Client: My target is a DUF2187 domain-containing protein from Bacillaceae, possibly just one domain of it: MDAFANKQRTLQNVQVGDLVLCSRHGIAFFGTVTKVKESSVIVKLSQEDAQKLDLETPFTVVSHKNYVIKQ

My starting binder is a nanobody: EVQLVESGGGLVQPGGSLRLSCAASGFTIRDYVMAWFRQAPGKEREFVAESTFLGPPDYGASVVGRFTMSRDDSKNTVYLQMNSLRAEDTAVYYCAADEIYVEGSGYEYWGQGTLVTVSS

This is the structural model for those sequences.
Amino acid sequence: MDAFANKQRTLQNVQVGDLVLCSRHGIAFFGTVTKVKESSVIVKLSQEDAQKLDLETPFTVVSHKNYVIKQ
Amino acid sequence: EVQLVESGGGLVQPGGSLRLSCAASGFTIRDYVMAWFRQAPGKEREFVAESTFLGPPDYGASVVGRFTMSRDDSKNTVYLQMNSLRAEDTAVYYCAADEIYVEGSGYEYWGQGTLVTVSS
């Protein structure tokens, strides 16, 4: 049994469409979950935050341990 | 028409290495989450690795540190480098794909699989 993955799904209960507050290299940003993957989510960010993070697109991958669900 | 074709499977000794390939057609892999799964006889399908151009690959706990997933966008192909192979790595390995920019979970496209046997 993968206790980490089970705890993440059960405790986080993250779904597509959720608003999440993410952290990366000391930078906090909001994202909307567009995909839920085994170890991470794909989130869509504002254009402003994508630029601050030097991203090619307004999408990025965030590990399940690096965000919290907001409503 | 979308196709995923795995290759590179075979018989290898414990401790050995093998490199799997998955050639994609009908779509551009840069727009997709690409993944490897495996299924051993009598067991449920197990996540092995996933990759997007959006960040580094993620790995399943049973293979982290031994397997490396990579992409070659110019060849529209993903790879799985498998090192330090063990008997428990014996399985059919599947390539899978799902669109990055379309909301959803799970994988829409799957290859037919390539068999890896690790045995003395």

Where does it sit?

Consultant: On target strands that include Thr34, Lys35, Ser40, Ile42 and Phe59 to Val61, and on loops carrying Val16, Lys37 to Ser39 and Glu56. The binder's CDR3 runs along Thr34 and Lys35, while its CDR2 reaches Ser40 and the patch around Phe59. Numbering is sequential along each chain, without an antibody scheme. All structures and binding effects here are computed, not measured.

Client: What does Tyr107Trp do to the binder?

Consultant: It is predicted to strengthen binding. In CDR3, Tyr107 rests against target Lys37. Tryptophan keeps that contact and also reaches target Glu38, packing against it and forming a hydrogen bond. The larger ring, with its NH donor, seems well suited to this lysine and glutamate pair. Binder Glu50 also gains a hydrogen bond to the Glu38 backbone, though the acidic side chains come close. This mutant becomes the incumbent, the design to beat.

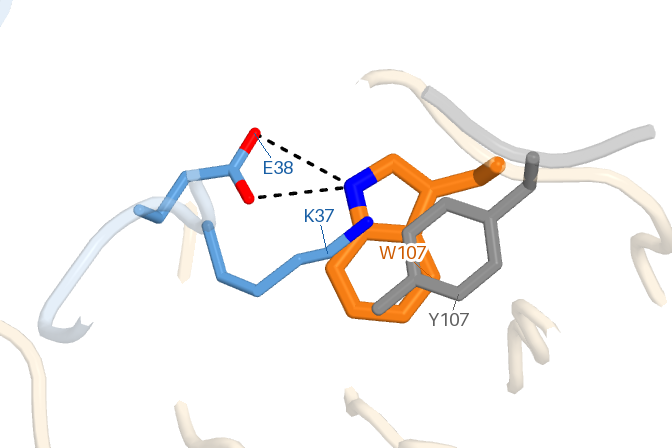
Tyr107Trp beside target Lys37 and Glu38, with the old side chain gray, the new one orange and target residues blue. These views use one predicted model apiece and draw its polar contacts as dashes; the text follows the consensus of the predictions, so the two can differ.

Client: What about Leu54Trp+Asp58Leu, in CDR2?

Consultant: Predicted binding is stronger. Trp54 covers target Phe59, Thr60 and Val61 as leucine does, but with a broader face. Leu58 trades aspartate's hydrogen bond to target Ser63 for packing there, and still touches Ser39. Binder Thr52 now meets target Val61 too. More nonpolar contact is a plausible reason, though neither mutation can take the credit alone. Both join the incumbent.

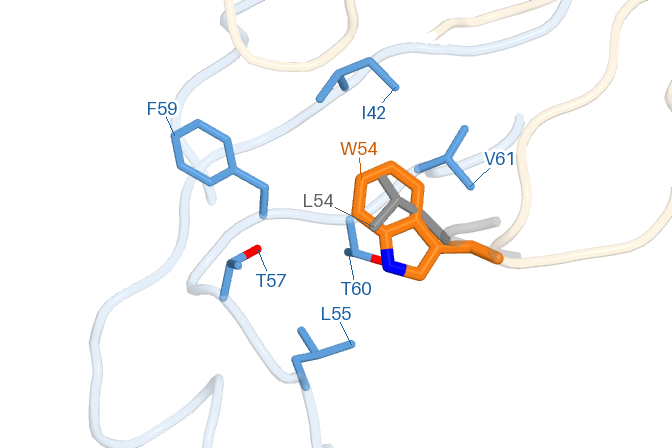
Leu54Trp with target Ile42, Phe59, Thr60 and Val61.

Client: And Trp54Leu+Gly104Thr?

Consultant: That pair is predicted to weaken binding greatly. Leu54 touches the same target residues as tryptophan, with less surface. In CDR3, Gly104 makes a backbone-to-backbone hydrogen bond with target Thr34, which threonine loses despite adding a bond to Lys35. Binder Glu50 also lets go of the target Ser40 backbone. Glycine may permit a close approach that a branched residue hinders, but the two effects are entangled. The incumbent stays.

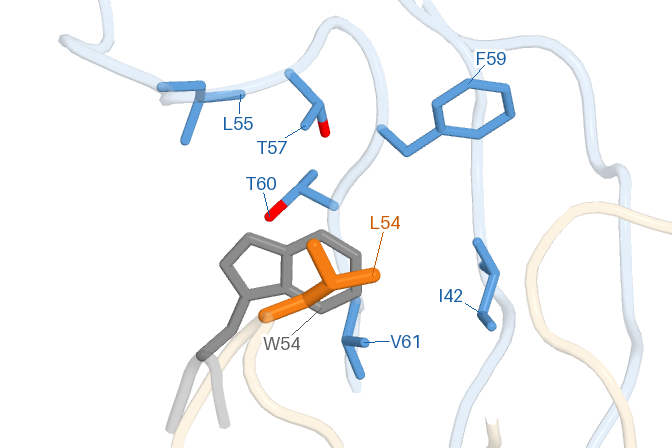
Trp54Leu against target Phe59, Thr60 and Val61.

Client: How does Val102Gln+Glu103Tyr fare?

Consultant: Its predicted binding is weaker, so it is not kept. Gln102 preserves valine's backbone hydrogen bond to target Lys35, and Tyr103 lies against target Val16 and Thr34 just as glutamate does. These unchanged CDR3 contacts leave the decline unexplained.

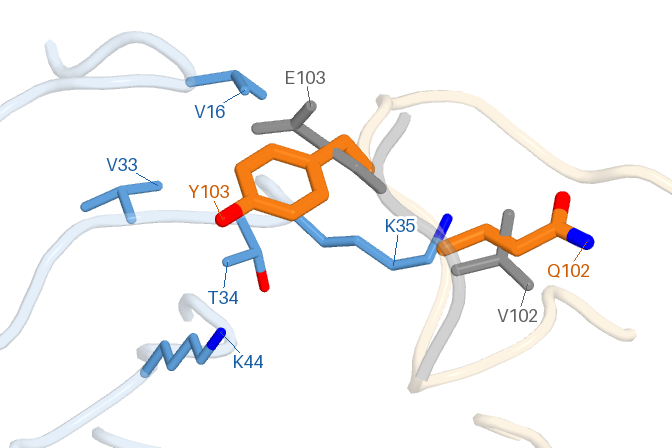
Glu103Tyr and Val102Gln near target Val16, Thr34 and Lys35.

Client: Suppose we take Ile100Phe+Gly104Glu.

Consultant: Predicted binding is far weaker than the incumbent's. Ile100 only grazes target Lys35 and Ile42, whereas phenylalanine settles against Ile42, Phe59 and Thr60. But binder Trp54 loses Phe59 and Thr60, suggesting that the rings compete for one patch. Glu104 also drops glycine's backbone bond to target Thr34, and binder Glu50 loses its bond to the Ser40 backbone. New contacts can come at the expense of existing ones.

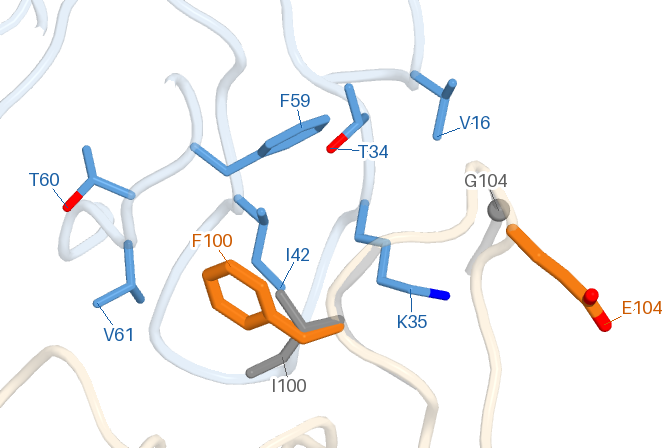
Ile100Phe and Gly104Glu with target Thr34, Lys35, Ile42, Phe59 and Thr60.

Client: What happens with Trp54Leu+Ser105Met?

Consultant: A large loss of binding is predicted. Ser105, in CDR3, hydrogen-bonds to the backbone of target Val36, and methionine replaces that with packing alone. Leu54 offers a smaller face to target Phe59, Thr60 and Val61, and binder Glu50 again loses the Ser40 backbone. Either mutation could be responsible, and neither is carried forward.

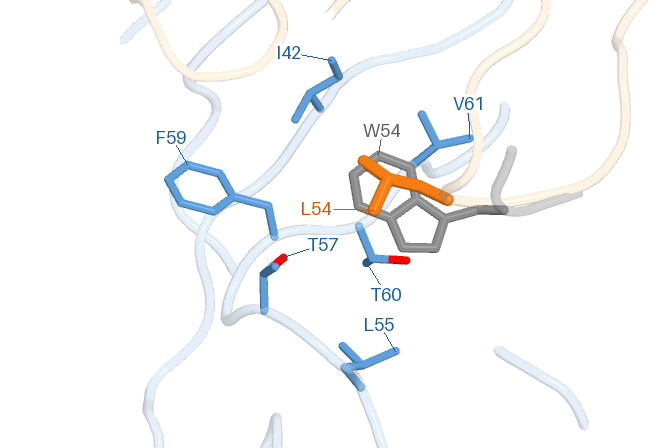
Trp54Leu beside the target patch of Phe59, Thr60 and Val61.

Client: And two tyrosines in CDR3, Ile100Tyr+Val102Tyr?

Consultant: They are predicted to weaken binding sharply, leaving the incumbent in place. Tyr100 sits against target Ile42, which isoleucine only brushes, and binder Trp54 reaches Ile42 as well. Tyr102 retains the backbone bond to target Lys35. Those contacts do not account for the loss; perhaps the loop accommodates the bulky rings poorly.

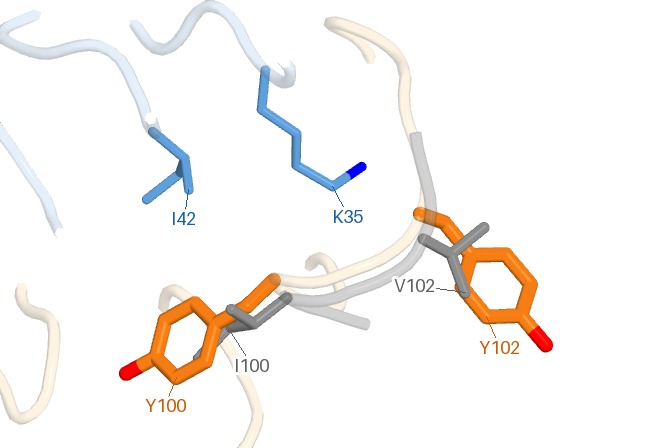
Ile100Tyr and Val102Tyr near target Lys35 and Ile42.

Client: How about Glu50Tyr+Glu103Val?

Consultant: Predicted binding is much weaker, and the mutant has no reliable placement on the target, so its contacts are unknown. In the incumbent, Glu50 of CDR2 hydrogen-bonds to the backbone of target Glu38, Ser39 and Ser40, and to the Ser40 side chain. Tyrosine is unlikely to reproduce that network, although changing Glu103, which lies on target Val16 and Thr34, may also contribute. The incumbent stands.

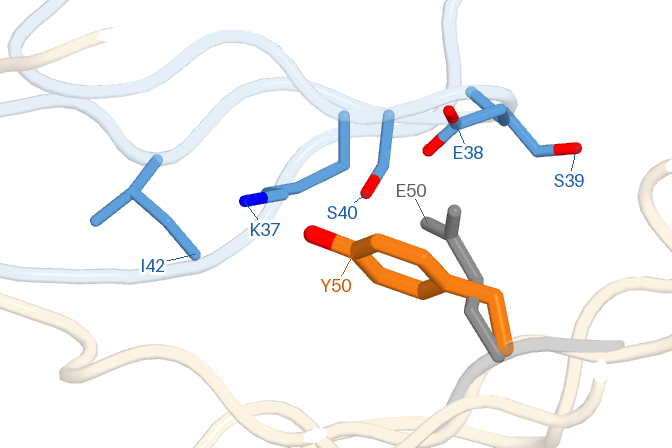
Glu50Tyr, laid onto the earlier design's pose, with target Glu38, Ser39 and Ser40.

Client: What does Phe53Lys+Glu99Asn give?

Consultant: Stronger predicted binding. Neither phenylalanine nor lysine at CDR2 position 53 makes lasting contact with the target, and Asn99 in CDR3 keeps glutamate's backbone bond to target Lys35. The difference appears elsewhere, as binder Trp54 and Ile100 both close onto target Ile42. The loops may settle better, or the more positive charge may help, but the mutated residues' own contacts offer no explanation. This mutant is the new incumbent.

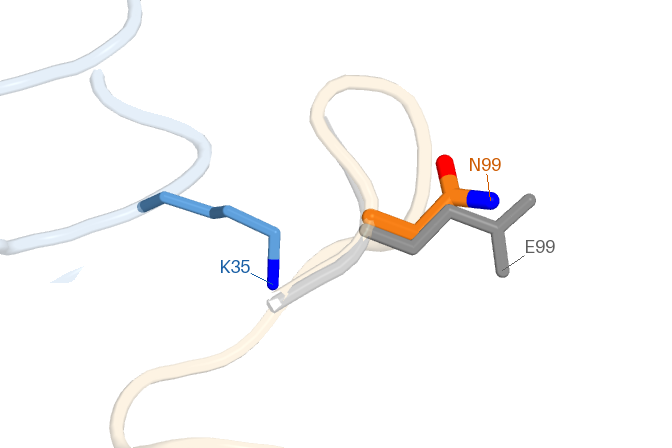
Glu99Asn next to target Lys35.

Client: And Trp54Thr+Gly104Lys on that background?

Consultant: Binding is predicted to fall steeply, with no dependable arrangement of the complex. In the incumbent, Trp54 spans target Ile42, Phe59, Thr60 and Val61, while Gly104 pairs with the Thr34 backbone. Threonine is probably too small for that patch, and lysine may obstruct the pairing. Neither is kept.

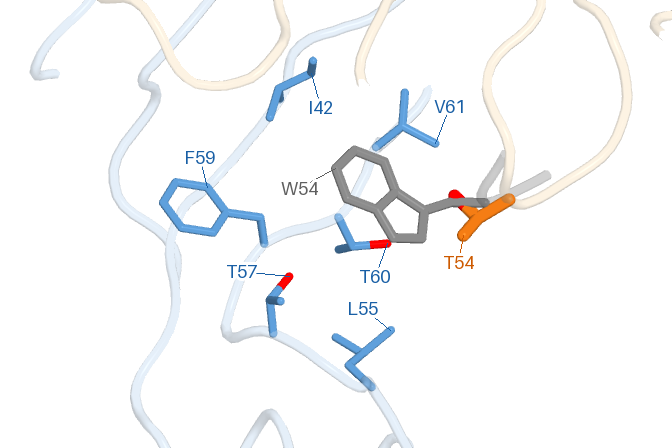
Trp54Thr, laid onto the earlier design's pose, with target Ile42, Phe59, Thr60 and Val61.

Client: What about Arg30Ser+Ser105Tyr?

Consultant: Predicted binding is essentially unchanged. In CDR1, serine gives up Arg30's salt bridge with target Glu56. Ser105 now only skims target Val16 and Val36, whereas tyrosine packs against both and hydrogen-bonds to the Val16 backbone. Binder Gly104 also gains a backbone bond with Val36. Gain and loss may cancel, or both may be minor. The incumbent remains.

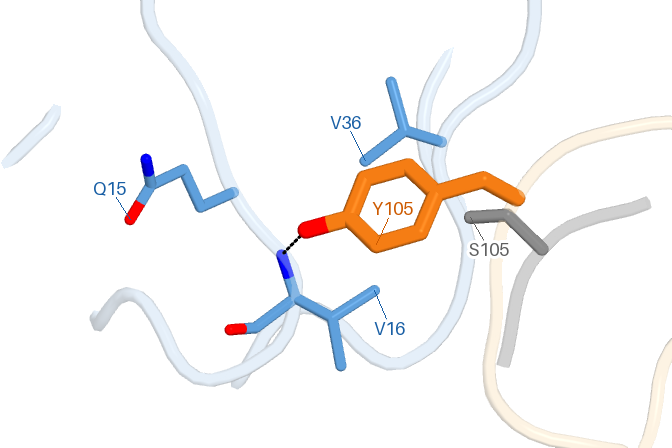
Ser105Tyr with target Gln15, Val16 and Val36.

Client: And Ser105Pro by itself?

Consultant: Proline is predicted to weaken binding severely. Serine's light contact with target Val16 and Val36 disappears, and the damage spreads: binder Gly104 loses its backbone pairing with target Thr34, bonding to Lys35 instead, and binder Trp54 and Ile100 leave target Ile42. Since the mutant with tyrosine here holds up, size is an unlikely cause. Proline's rigid backbone and missing NH probably distort the loop. Serine stays.

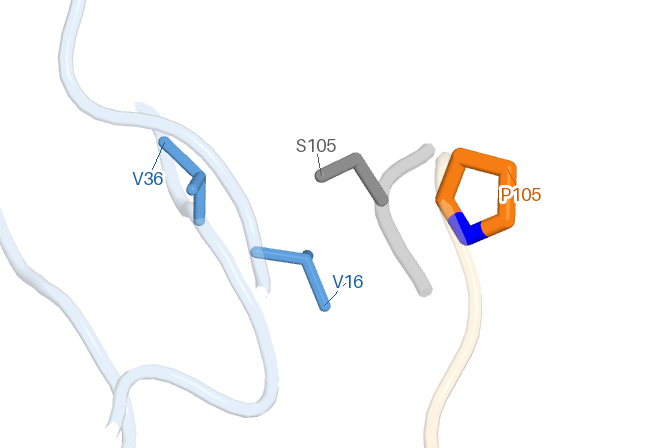
Ser105Pro near target Val16 and Val36.

Client: How does Val33Ile+Trp54Leu compare?

Consultant: It is predicted to bind more weakly than the incumbent. Binder Ile33, in CDR1, keeps valine's contact with target Lys37 and adds Ile42. Leu54, however, holds only target Thr60 and Val61, giving up Ile42 and Phe59. Binder Thr52 also leaves Val61, and Glu50 loses its bond to the target Glu38 backbone. The pattern points toward needing a large ring at 54, though Ile33 may share the blame.

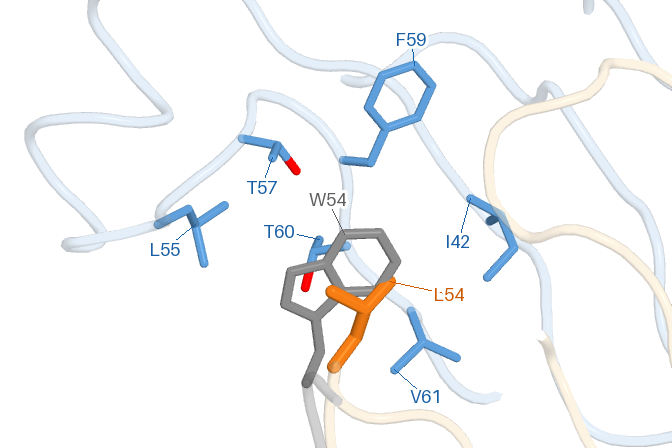
Trp54Leu with target Ile42, Phe59, Thr60 and Val61.

Client: What of Asn99Leu+Tyr101Ser, in CDR3?

Consultant: Predicted binding drops a long way, so the incumbent holds. Leu99 maintains the backbone bond to target Lys35. Ser101 touches target Thr57 and Phe59, but cannot offer Phe59 an aromatic ring as tyrosine does. Binder Val33 loses target Lys37, Glu50 loses its bonds to the target Glu38 and Ser39 backbone, and binder Asp31 approaches the similarly charged target Glu56. That suggests a broader shift in how the nanobody sits.

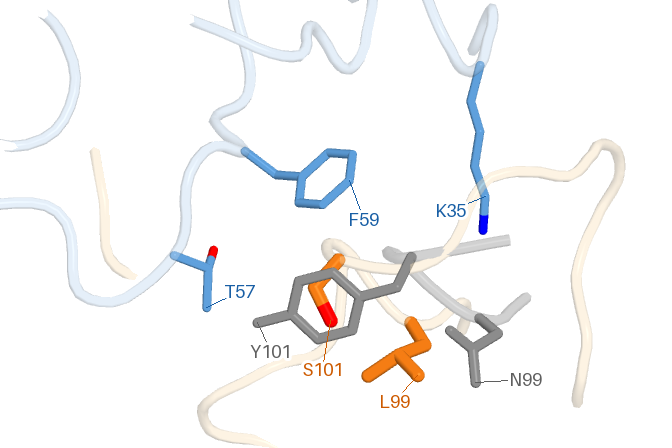
Tyr101Ser and Asn99Leu with target Lys35, Thr57 and Phe59.

Client: And Asn99Leu+Tyr101Lys?

Consultant: This too is predicted to weaken binding greatly. Leu99 again keeps the bond to target Lys35, but Lys101 finds no stable partner in place of Phe59, and binder Ile100 slips off target Ile42. Losing the tyrosine ring is a plausible cause, yet both mutants at 101 also carry Asn99Leu, so that could matter as much. The incumbent is unchanged.

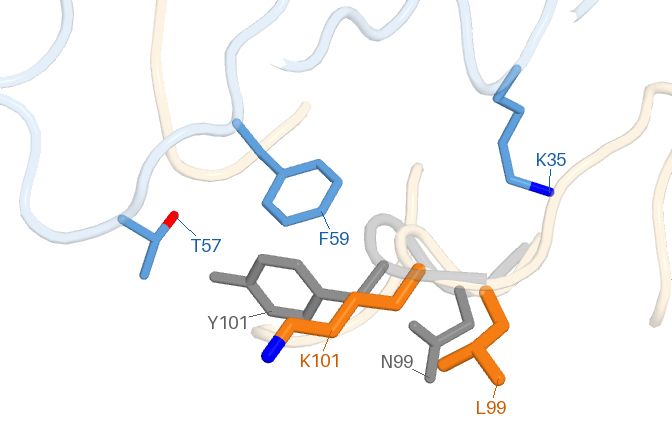
Tyr101Lys and Asn99Leu near target Lys35, Thr57 and Phe59.

Client: What does Glu50Tyr+Val102Trp do?

Consultant: Predicted binding is far weaker, and no trustworthy pose emerges. Tyrosine removes the carboxylate that bonds to target Glu38 through Ser40, while tryptophan adds bulk where Val102's backbone meets target Lys35. Both Glu50Tyr mutants lose a clear placement despite different partner mutations, which implicates position 50 without isolating it.

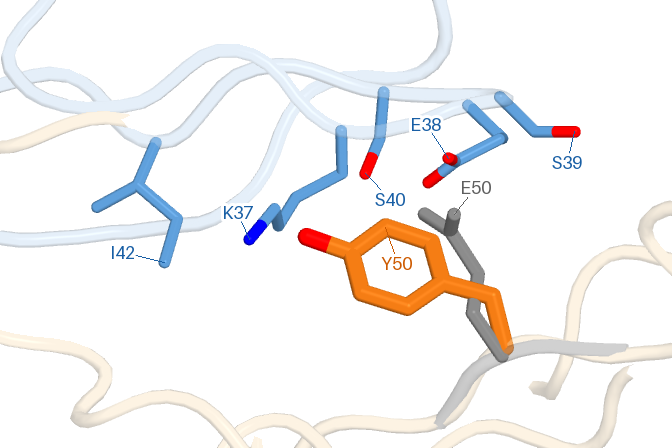
Glu50Tyr, laid onto the earlier design's pose, beside target Lys37 through Ser40.

Client: Which design comes out best overall?

Consultant: The incumbent, carrying Phe53Lys+Leu54Trp+Asp58Leu+Glu99Asn+Tyr107Trp. Its predicted binding is far stronger than the starting design's, and its interface is modelled with confidence. Its sequence is: EVQLVESGGGLVQPGGSLRLSCAASGFTIRDYVMAWFRQAPGKEREFVAESTKWGPPLYGASVVGRFTMSRDDSKNTVYLQMNSLRAEDTAVYYCAADNIYVEGSGWEYWGQGTLVTVSS

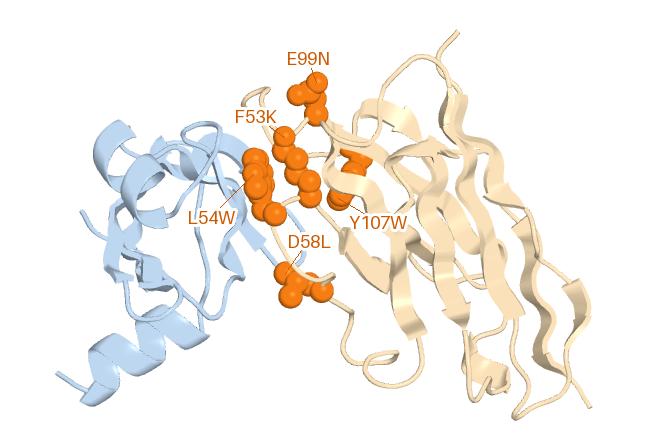
The whole final complex, with the target pale blue, the binder pale orange and side chains that differ from the start as orange spheres.

Client: So what does this target want from a binder?

Consultant: The predictions favor broad aromatic side chains in two places: binder Trp107 against target Lys37 and Glu38, and binder Trp54 across target Ile42 and Phe59 to Val61. Around the latter, they favor a moderate nonpolar residue at binder 100, tyrosine at 101 and leucine at 58.

They also favor keeping the hydrogen bonds. Binder Glu50 holds the target backbone from Glu38 to Ser40, even with Glu38's negative charge nearby. In CDR3, Asp98 forms salt bridges with target Lys35 and Lys37, the backbones of Asn99 and Val102 bond to Lys35, and Gly104 pairs with Thr34.

The clearest thing to avoid is proline at binder 105. Since the other evidence comes from paired mutations, the predictions argue more tentatively against tyrosine at 50, a smaller residue at 54, rings at 100 or 102, losing the ring at 101, and any side chain at 104.